Substitutions in a nanobody against a MerR family transcriptional regulator

The site on this MerR family transcriptional regulator from Flavobacteriaceae is mostly helical, and it mixes leucines and aromatic rings with glutamates and lysines. A binder has to cover the nonpolar groups while leaving the charged ones either a partner or access to water. The binder here is a 120-residue nanobody. All structures and outcomes are computed, and none has been measured in an experiment.

Target sequence: MDTQLIHLNDFCTSYEIEITFITELYNYDIIELKRVDDHQFIPLEELPKVEKMVRLHQDLNINIEGLEAVHQLLERNSAMQEELRLLKQKLNRLDAI

Starting nanobody: EVQLLESGGGEVQPGGSLRLSCAASGFTFSRYNMSWYRQAPGKQREWVSVITSPGFAFYAESVKGRFTISRDNAKNTLYLQMSSLRAEDTAVYYCAKISTGFFDGYPDYWGQGTLVTVKP

A model of the two together, with the target as the first chain:
Amino acid sequence: MDTQLIHLNDFCTSYEIEITFITELYNYDIIELKRVDDHQFIPLEELPKVEKMVRLHQDLNINIEGLEAVHQLLERNSAMQEELRLLKQKLNRLDAI
Amino acid sequence: EVQLLESGGGEVQPGGSLRLSCAASGFTFSRYNMSWYRQAPGKQREWVSVITSPGFAFYAESVKGRFTISRDNAKNTLYLQMSSLRAEDTAVYYCAKISTGFFDGYPDYWGQGTLVTVKP
């Protein structure tokens, strides 16, 4: 049961953003969208990312190609943070010996 | 240290109303999306509602039109106004802080919960 979904129409109305902009984010693989019974939804876990992309676009006039670059850099940063976490975990195990 | 303290739960008849509160401390409340979840006995915790930092509210389909989430940033308090309550709304209700990491959209802190019981 997909009770953790936000109607795309509700989001776009609240944030005053065109649905086509959000579907472009999906087409560029920046966000995930779900389709249920001919309606599109934003998964709840995607909400903060979609909000950030919309704010970057509305407030800073970053276009879709710029948002793709931002997305790739943020993914790289997250991967680096996870690698650091794992290395710190390994160090803690060595110190416990 | 982040703390979330729920209150306002109790017993109510079908069709009744309750207002839940969540007092928040240990973080800049106004900067974070806040959410309500619930867990019925023997079931997994499920999402109920979220209110974003700017104040936009979104709801699970099962509660849309019956529940209203709100926040008071001056009081560091999250609310859930529940009306037209049904037996299936019986659950422990949890306040959750939503992380602000680059792509994080998950609860990172939870309250202890407040029980809502809707008697048939």

Numbering runs sequentially along each chain and follows no antibody scheme. Every substitution is in the binder, and each variant is made from, and compared with, the best design so far.

With Phe58Met in CDR2, predicted binding moves downward from the starting design. The phenylalanine lies against target Ile6, Asp10, Phe11, Ser14 and Tyr15, whereas the methionine variant cannot be placed with confidence. A flexible chain probably covers this patch less well than a flat ring. Phe58 stays.

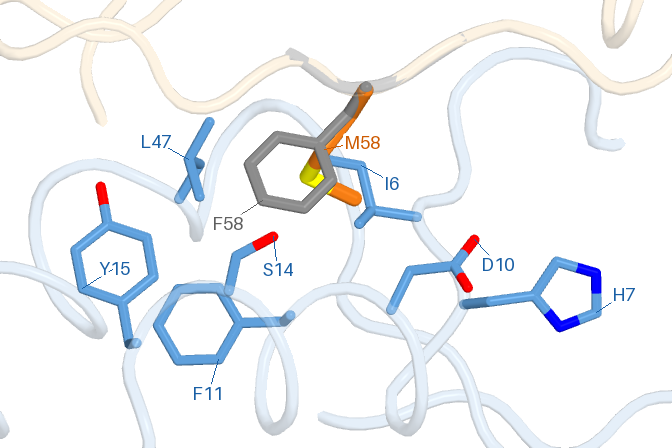
Phe58Met laid onto the earlier pose, with the old side chain gray, the new one orange and target residues, including Ile6, Phe11 and Tyr15, blue. These views use one predicted model apiece and draw its polar contacts as dashes; a bond that most other predictions lack is treated as absent in the text.

The Phe102Leu variant, in CDR3, has about the same predicted affinity. Either side chain meets target Leu74, so that contact seems not to need a ring. Binder Val50 loses touch with target Leu47, and binder Thr100 loses its backbone hydrogen bond to target Lys52. The substitution is not kept.

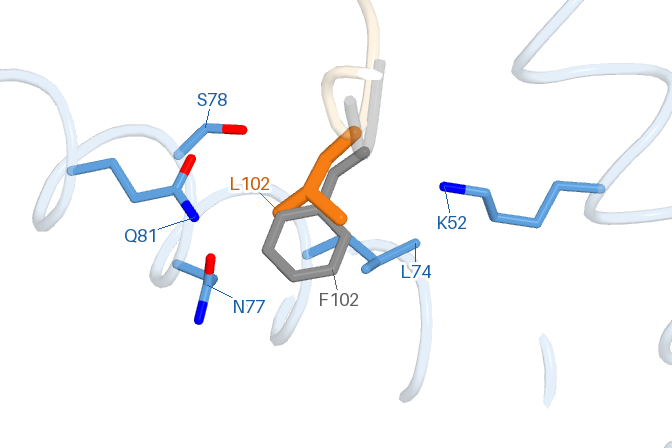
Phe102Leu beside target Lys52, Leu74 and Asn77.

Under Thr100Trp, also in CDR3, the interface is expected to weaken. Threonine bonds to target Lys52 through its backbone, and the tryptophan variant has no reliable pose. The previous variant lost that bond at no evident cost, so the bulk of the indole is the likelier problem. Thr100 remains.

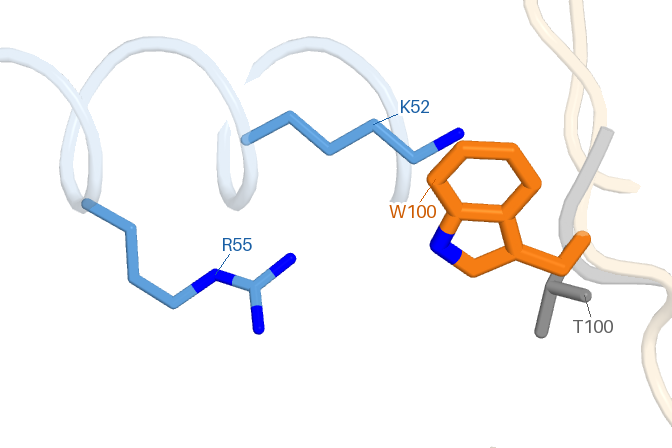
Thr100Trp laid onto the earlier pose, near target Lys52 and Arg55.

The CDR2 pair Thr52Ser + Phe58Glu greatly reduces predicted affinity. Binder Thr52 normally hydrogen-bonds to target Tyr15 and rests against Glu51, but no dependable structure emerges for the pair. Serine keeps the hydroxyl and drops a methyl, while glutamate would put a negative charge on a partly nonpolar patch beside target Asp10. The blame cannot be divided between them, and both are set aside.

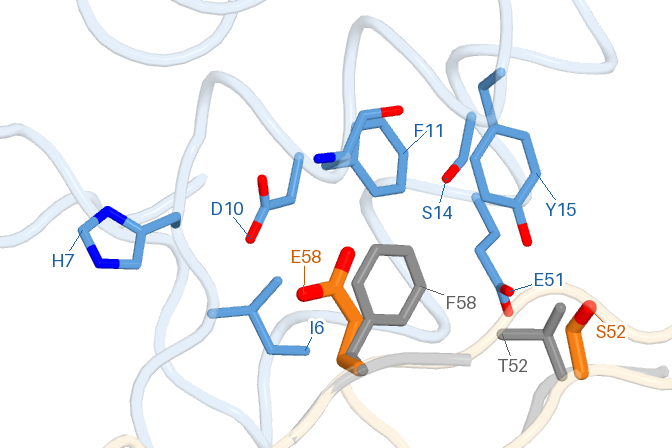
Thr52Ser + Phe58Glu laid onto the earlier pose, with target Asp10, Phe11, Tyr15 and Glu51.

The sequence containing Phe103Gln, in CDR3, is predicted to bind more tightly. The ring lies against target Lys49, His71, Leu74 and Glu75, while the glutamine holds no lasting contact. Binder Trp47 also leaves target Thr3, and the backbone bond from binder Thr100 goes. These losses do not explain the gain, though a polar side chain may suit the charged surroundings. This becomes the best design so far.

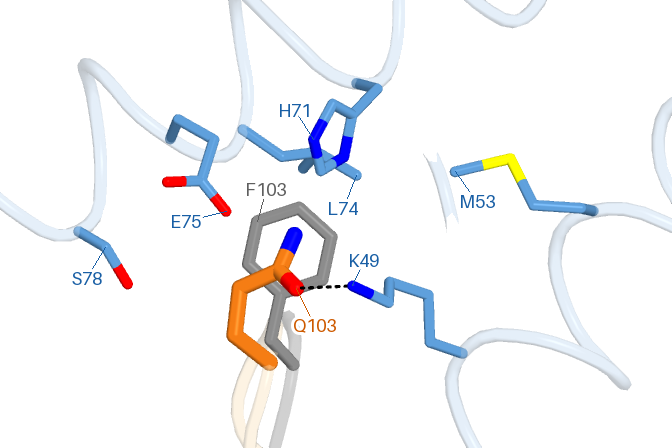
Phe103Gln with target Lys49, His71, Leu74 and Glu75.

For Phe102Leu on this new background, computed affinity shows no real departure from the best design so far. Phenylalanine here touches target Lys52 and Leu74, and leucine touches Leu74 and Asn77. The shared nonpolar contact may be why they are interchangeable. Phe102 is retained.

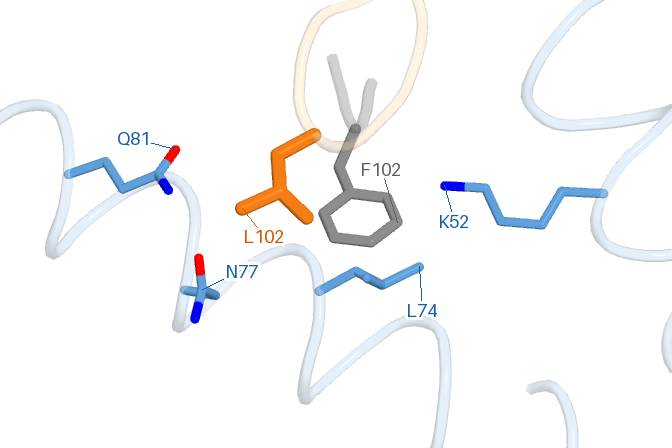
Phe102Leu with target Lys52, Leu74, Asn77 and Gln81.

After Gln103Ile, modelled binding falls. The glutamine has no stable contact to lose, and the isoleucine variant has no trustworthy pose, so contacts offer no explanation. A branched, nonpolar residue may suit the loop's shape or exposure poorly. Gln103 stays.

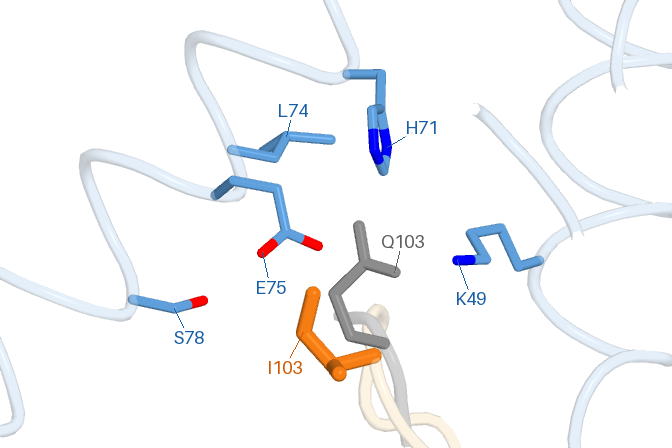
Gln103Ile near target His71, Leu74 and Glu75.

The Thr52Lys variant shows a large loss of predicted affinity and is dropped. Lysine might look like a partner for target Glu51, but the complex is no longer modelled with confidence. The long chain probably fits badly where threonine lies against Glu51, and it lacks the hydroxyl that bonds to target Tyr15.

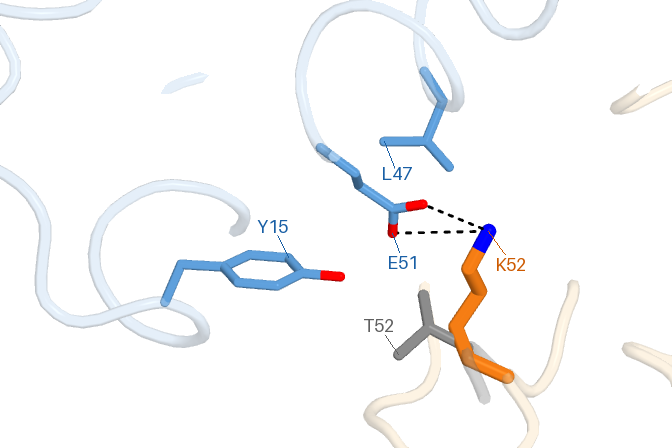
Thr52Lys with target Tyr15, Leu47 and Glu51.

Under Phe58Tyr, the interface is predicted to become much weaker. The phenylalanine sits among target Ile6, Asp10, Phe11, Ser14, Tyr15 and, in this design, Leu47. With only a hydroxyl added, the binder's placement becomes uncertain, which suggests that the ring tip has no room or no partner for a polar group. Phe58 is kept.

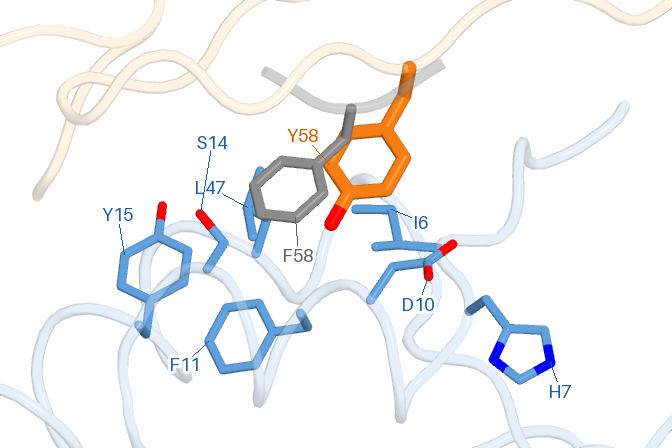
Phe58Tyr among target Ile6, Phe11, Tyr15 and Leu47.

The Thr52Ile substitution sharply reduces computed affinity and is not carried forward. Isoleucine branches as threonine does, but it is larger and cannot hydrogen-bond to target Tyr15. No reliable pose shows the result, but together with lysine it points to a need for small size, a hydroxyl, or both.

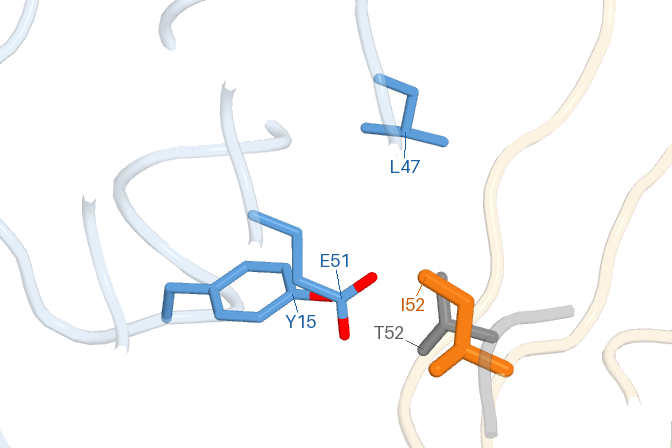
Thr52Ile with target Tyr15, Leu47 and Glu51.

The sequence containing Gly105Asn, in CDR3, is predicted to bind about as tightly as before. Glycine only grazes target Leu44, Glu45 and Pro48, and asparagine finds no steady partner. Binder Tyr106 gains contact with target Leu44 and Pro48, to no evident benefit. Gly105 stays.

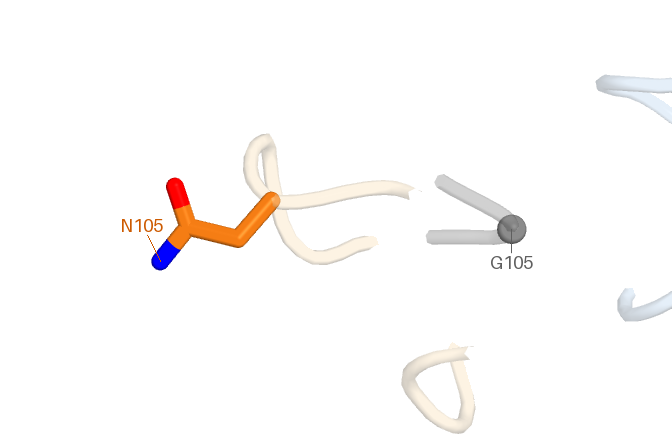
Gly105Asn, with the old binder laid onto the new pose and no target residue near enough to draw.

For Val50Ala in CDR2, the prediction is a decline from the best design so far. Valine covers target Leu44 and Leu47, while the alanine variant settles into no clear pose. A lone methyl is probably too short to reach those leucines. Val50 remains.

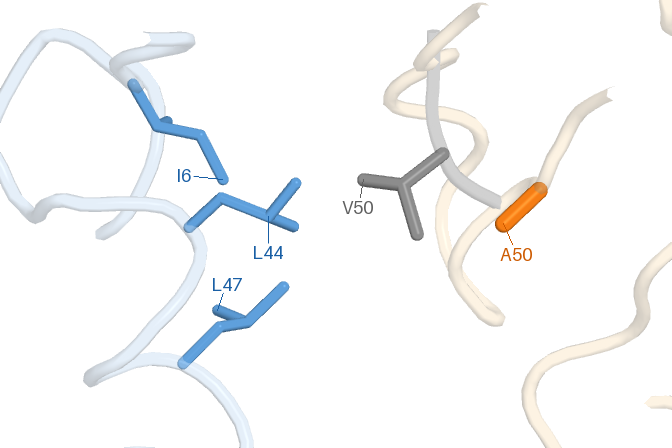
Val50Ala facing target Ile6, Leu44 and Leu47.

With Tyr106Gly in CDR3, predicted binding moves upward. Tyrosine leans on target Glu45, glycine makes no persistent contact, and binder Val50 loses target Leu47. The contacts do not account for the improvement, but removing the ring or freeing the backbone may let the loop settle differently. The substitution joins Phe103Gln in the best design so far.

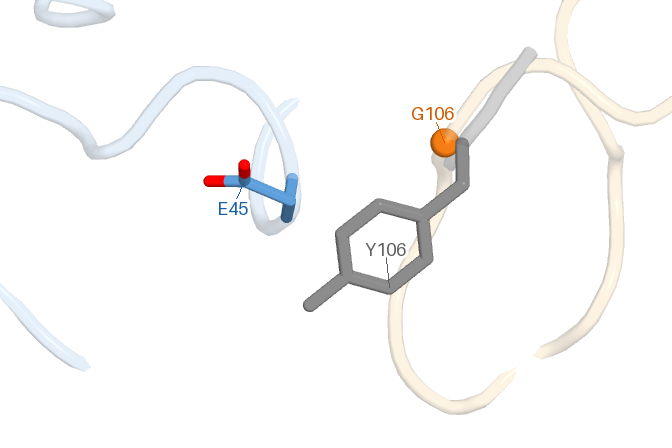
Tyr106Gly beside target Glu45.

The Phe102His variant gains predicted affinity and is carried forward. By now the phenylalanine lies against target Lys49, Met53, His71, Leu74 and Glu75. Histidine keeps all of these but Met53 and adds a hydrogen bond to His71, while binder Gln103 gains one to target Glu75. A smaller ring that both packs and bonds plausibly suits this partly polar surface.

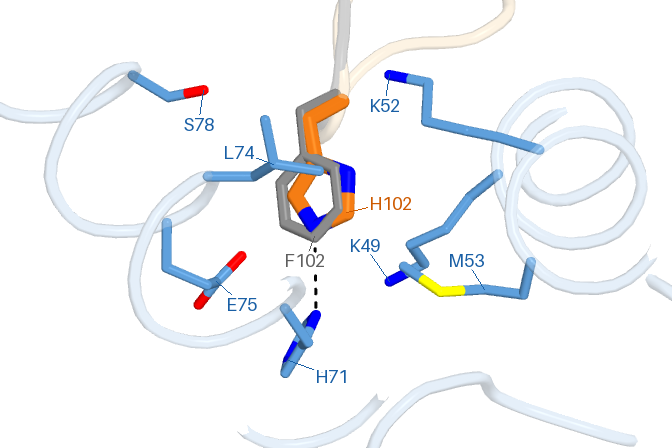
Phe102His with target Lys49, Met53, His71, Leu74 and Glu75.

Under Ile98Leu + Gly101Asp, both in CDR3, the interface is expected to strengthen. Isoleucine only brushes target Pro48, whereas leucine settles against target Leu44. Glycine has no steady contact, and aspartate just reaches target Ser78. The bond from binder Gln103 to target Glu75 is lost. Better cover of Leu44 is a possible reason, but neither substitution is tested alone. Both enter the best design so far.

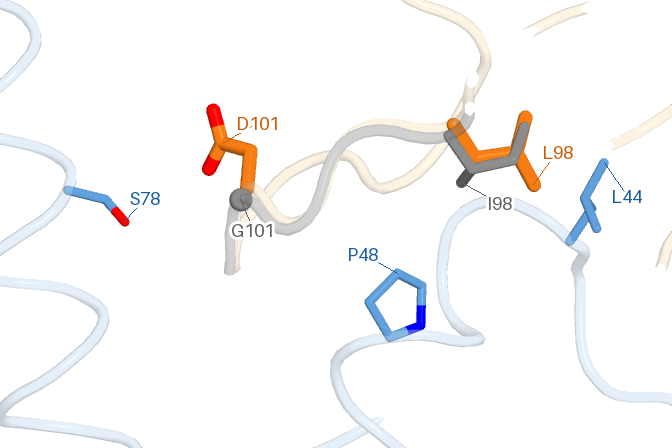
Ile98Leu + Gly101Asp with target Leu44, Pro48 and Ser78.

The Gln103Phe substitution, which restores the starting residue, is roughly neutral for predicted affinity. Glutamine now touches target Ser78, and phenylalanine adds Leu74 and Glu75. Binder His102, however, loses target His71 and Glu75 and hydrogen-bonds to target Lys52 instead, so gains and losses may cancel. Glutamine's earlier advantage seems to depend on the rest of the loop. Gln103 stays.

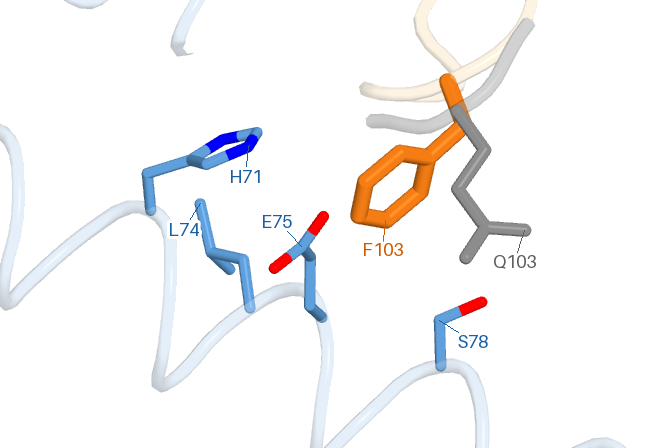
Gln103Phe with target His71, Leu74, Glu75 and Ser78.

The sequence containing His102Tyr + Gly105Arg is predicted to bind more loosely. Tyrosine keeps the histidine's contacts, including the bond to target His71, and adds target Lys52 and Met53. Glycine at this stage makes a backbone-to-backbone hydrogen bond with target Glu45. Arginine also bonds to that backbone, lies along target Glu45, Pro48 and Lys49, and forms a salt bridge with Glu46. Yet its charge sits close to that of Lys49, and binder Leu98 loses target Leu44. These costs may outweigh the added contacts, though neither substitution can be singled out. The pair is dropped.

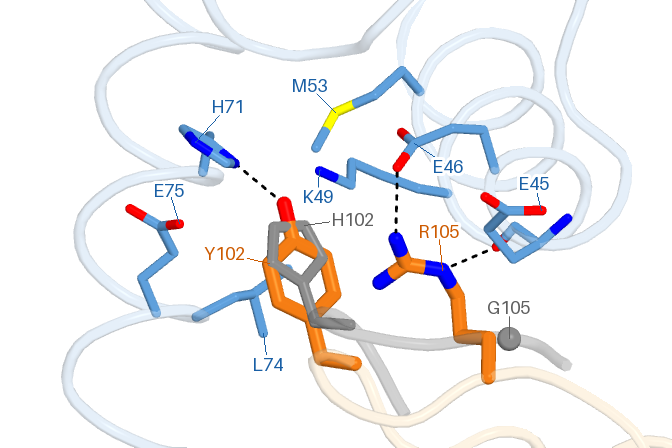
His102Tyr + Gly105Arg with target Glu45, Glu46, Lys49 and His71.

For Leu98Tyr, computed affinity falls far below the best design so far. Both side chains reach target Leu44, but with tyrosine, binder His102 loses target Lys49 and His71, hydrogen bond included. The larger ring probably displaces the loop, so that the cost appears a few residues away. Leu98 is kept.

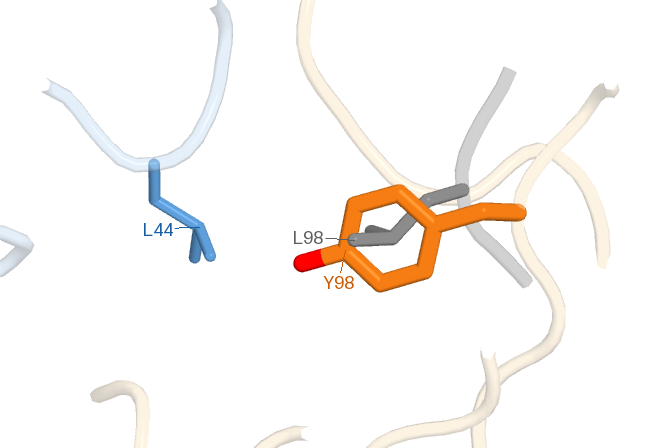
Leu98Tyr against target Leu44.

After Phe58Leu, modelled binding drops steeply. The ring spans target Ile6, Asp10, Phe11, Ser14 and Tyr15, and the leucine variant cannot be positioned reliably. Nonpolar character alone appears insufficient without the ring's reach and flat shape. Phe58 stays.

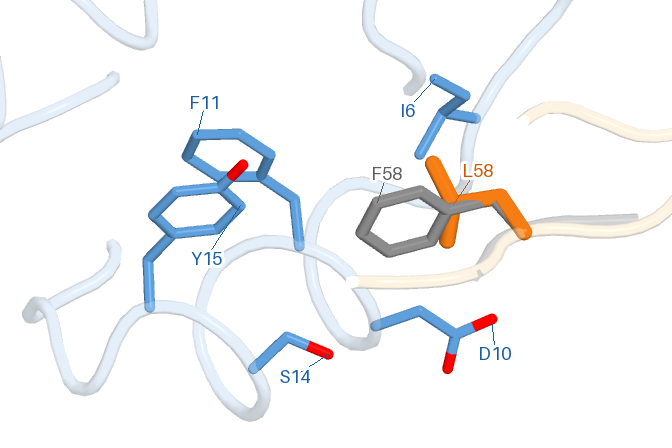
Phe58Leu laid onto the earlier pose, with target Ile6, Asp10, Phe11, Ser14 and Tyr15.

The best design overall carries Ile98Leu + Gly101Asp + Phe102His + Phe103Gln + Tyr106Gly, all in CDR3. It is predicted to bind far better than the start, and its interface is modelled with confidence.

Final nanobody: EVQLLESGGGEVQPGGSLRLSCAASGFTFSRYNMSWYRQAPGKQREWVSVITSPGFAFYAESVKGRFTISRDNAKNTLYLQMSSLRAEDTAVYYCAKLSTDHQDGGPDYWGQGTLVTVKP

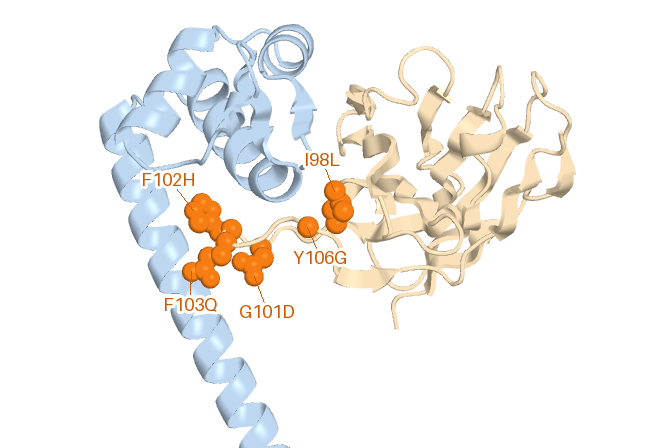
The whole final complex, with the target pale blue, the binder pale orange and the side chains that differ from the start as orange spheres.

The predictions favor a binder that keeps its CDR2 contacts: phenylalanine at 58 on the patch around target Ile6, Phe11 and Tyr15, a small hydroxyl-bearing threonine at 52 bonded to target Tyr15, and valine at 50 over target Leu44 and Leu47. Other contacts in the final model are untested by substitution. Binder Tyr37 and Trp47 meet the target around Gln4, binder Phe56 covers target Ser14 and Tyr15, binder Asn33 bonds to target Glu51, and binder Lys64 pairs with target Asp10.

In CDR3 they favor histidine at 102, packed against target Leu74 and bonded to His71, and glycine over tyrosine at 106. Leucine at 98, on target Leu44, is favored in combination with aspartate at 101. Glutamine at 103 matches or beats phenylalanine, depending on the background, and glycine suffices at 105, where the backbone bonds to target Glu45.

They disfavor methionine, leucine and even tyrosine at 58, lysine or isoleucine at 52, alanine at 50, isoleucine at 103, and large aromatics at 98 or 100, as well as the pairs Thr52Ser + Phe58Glu and His102Tyr + Gly105Arg. Extra contact in CDR3 does not by itself raise predicted affinity, so a substitution there is best judged by its effect on the whole loop.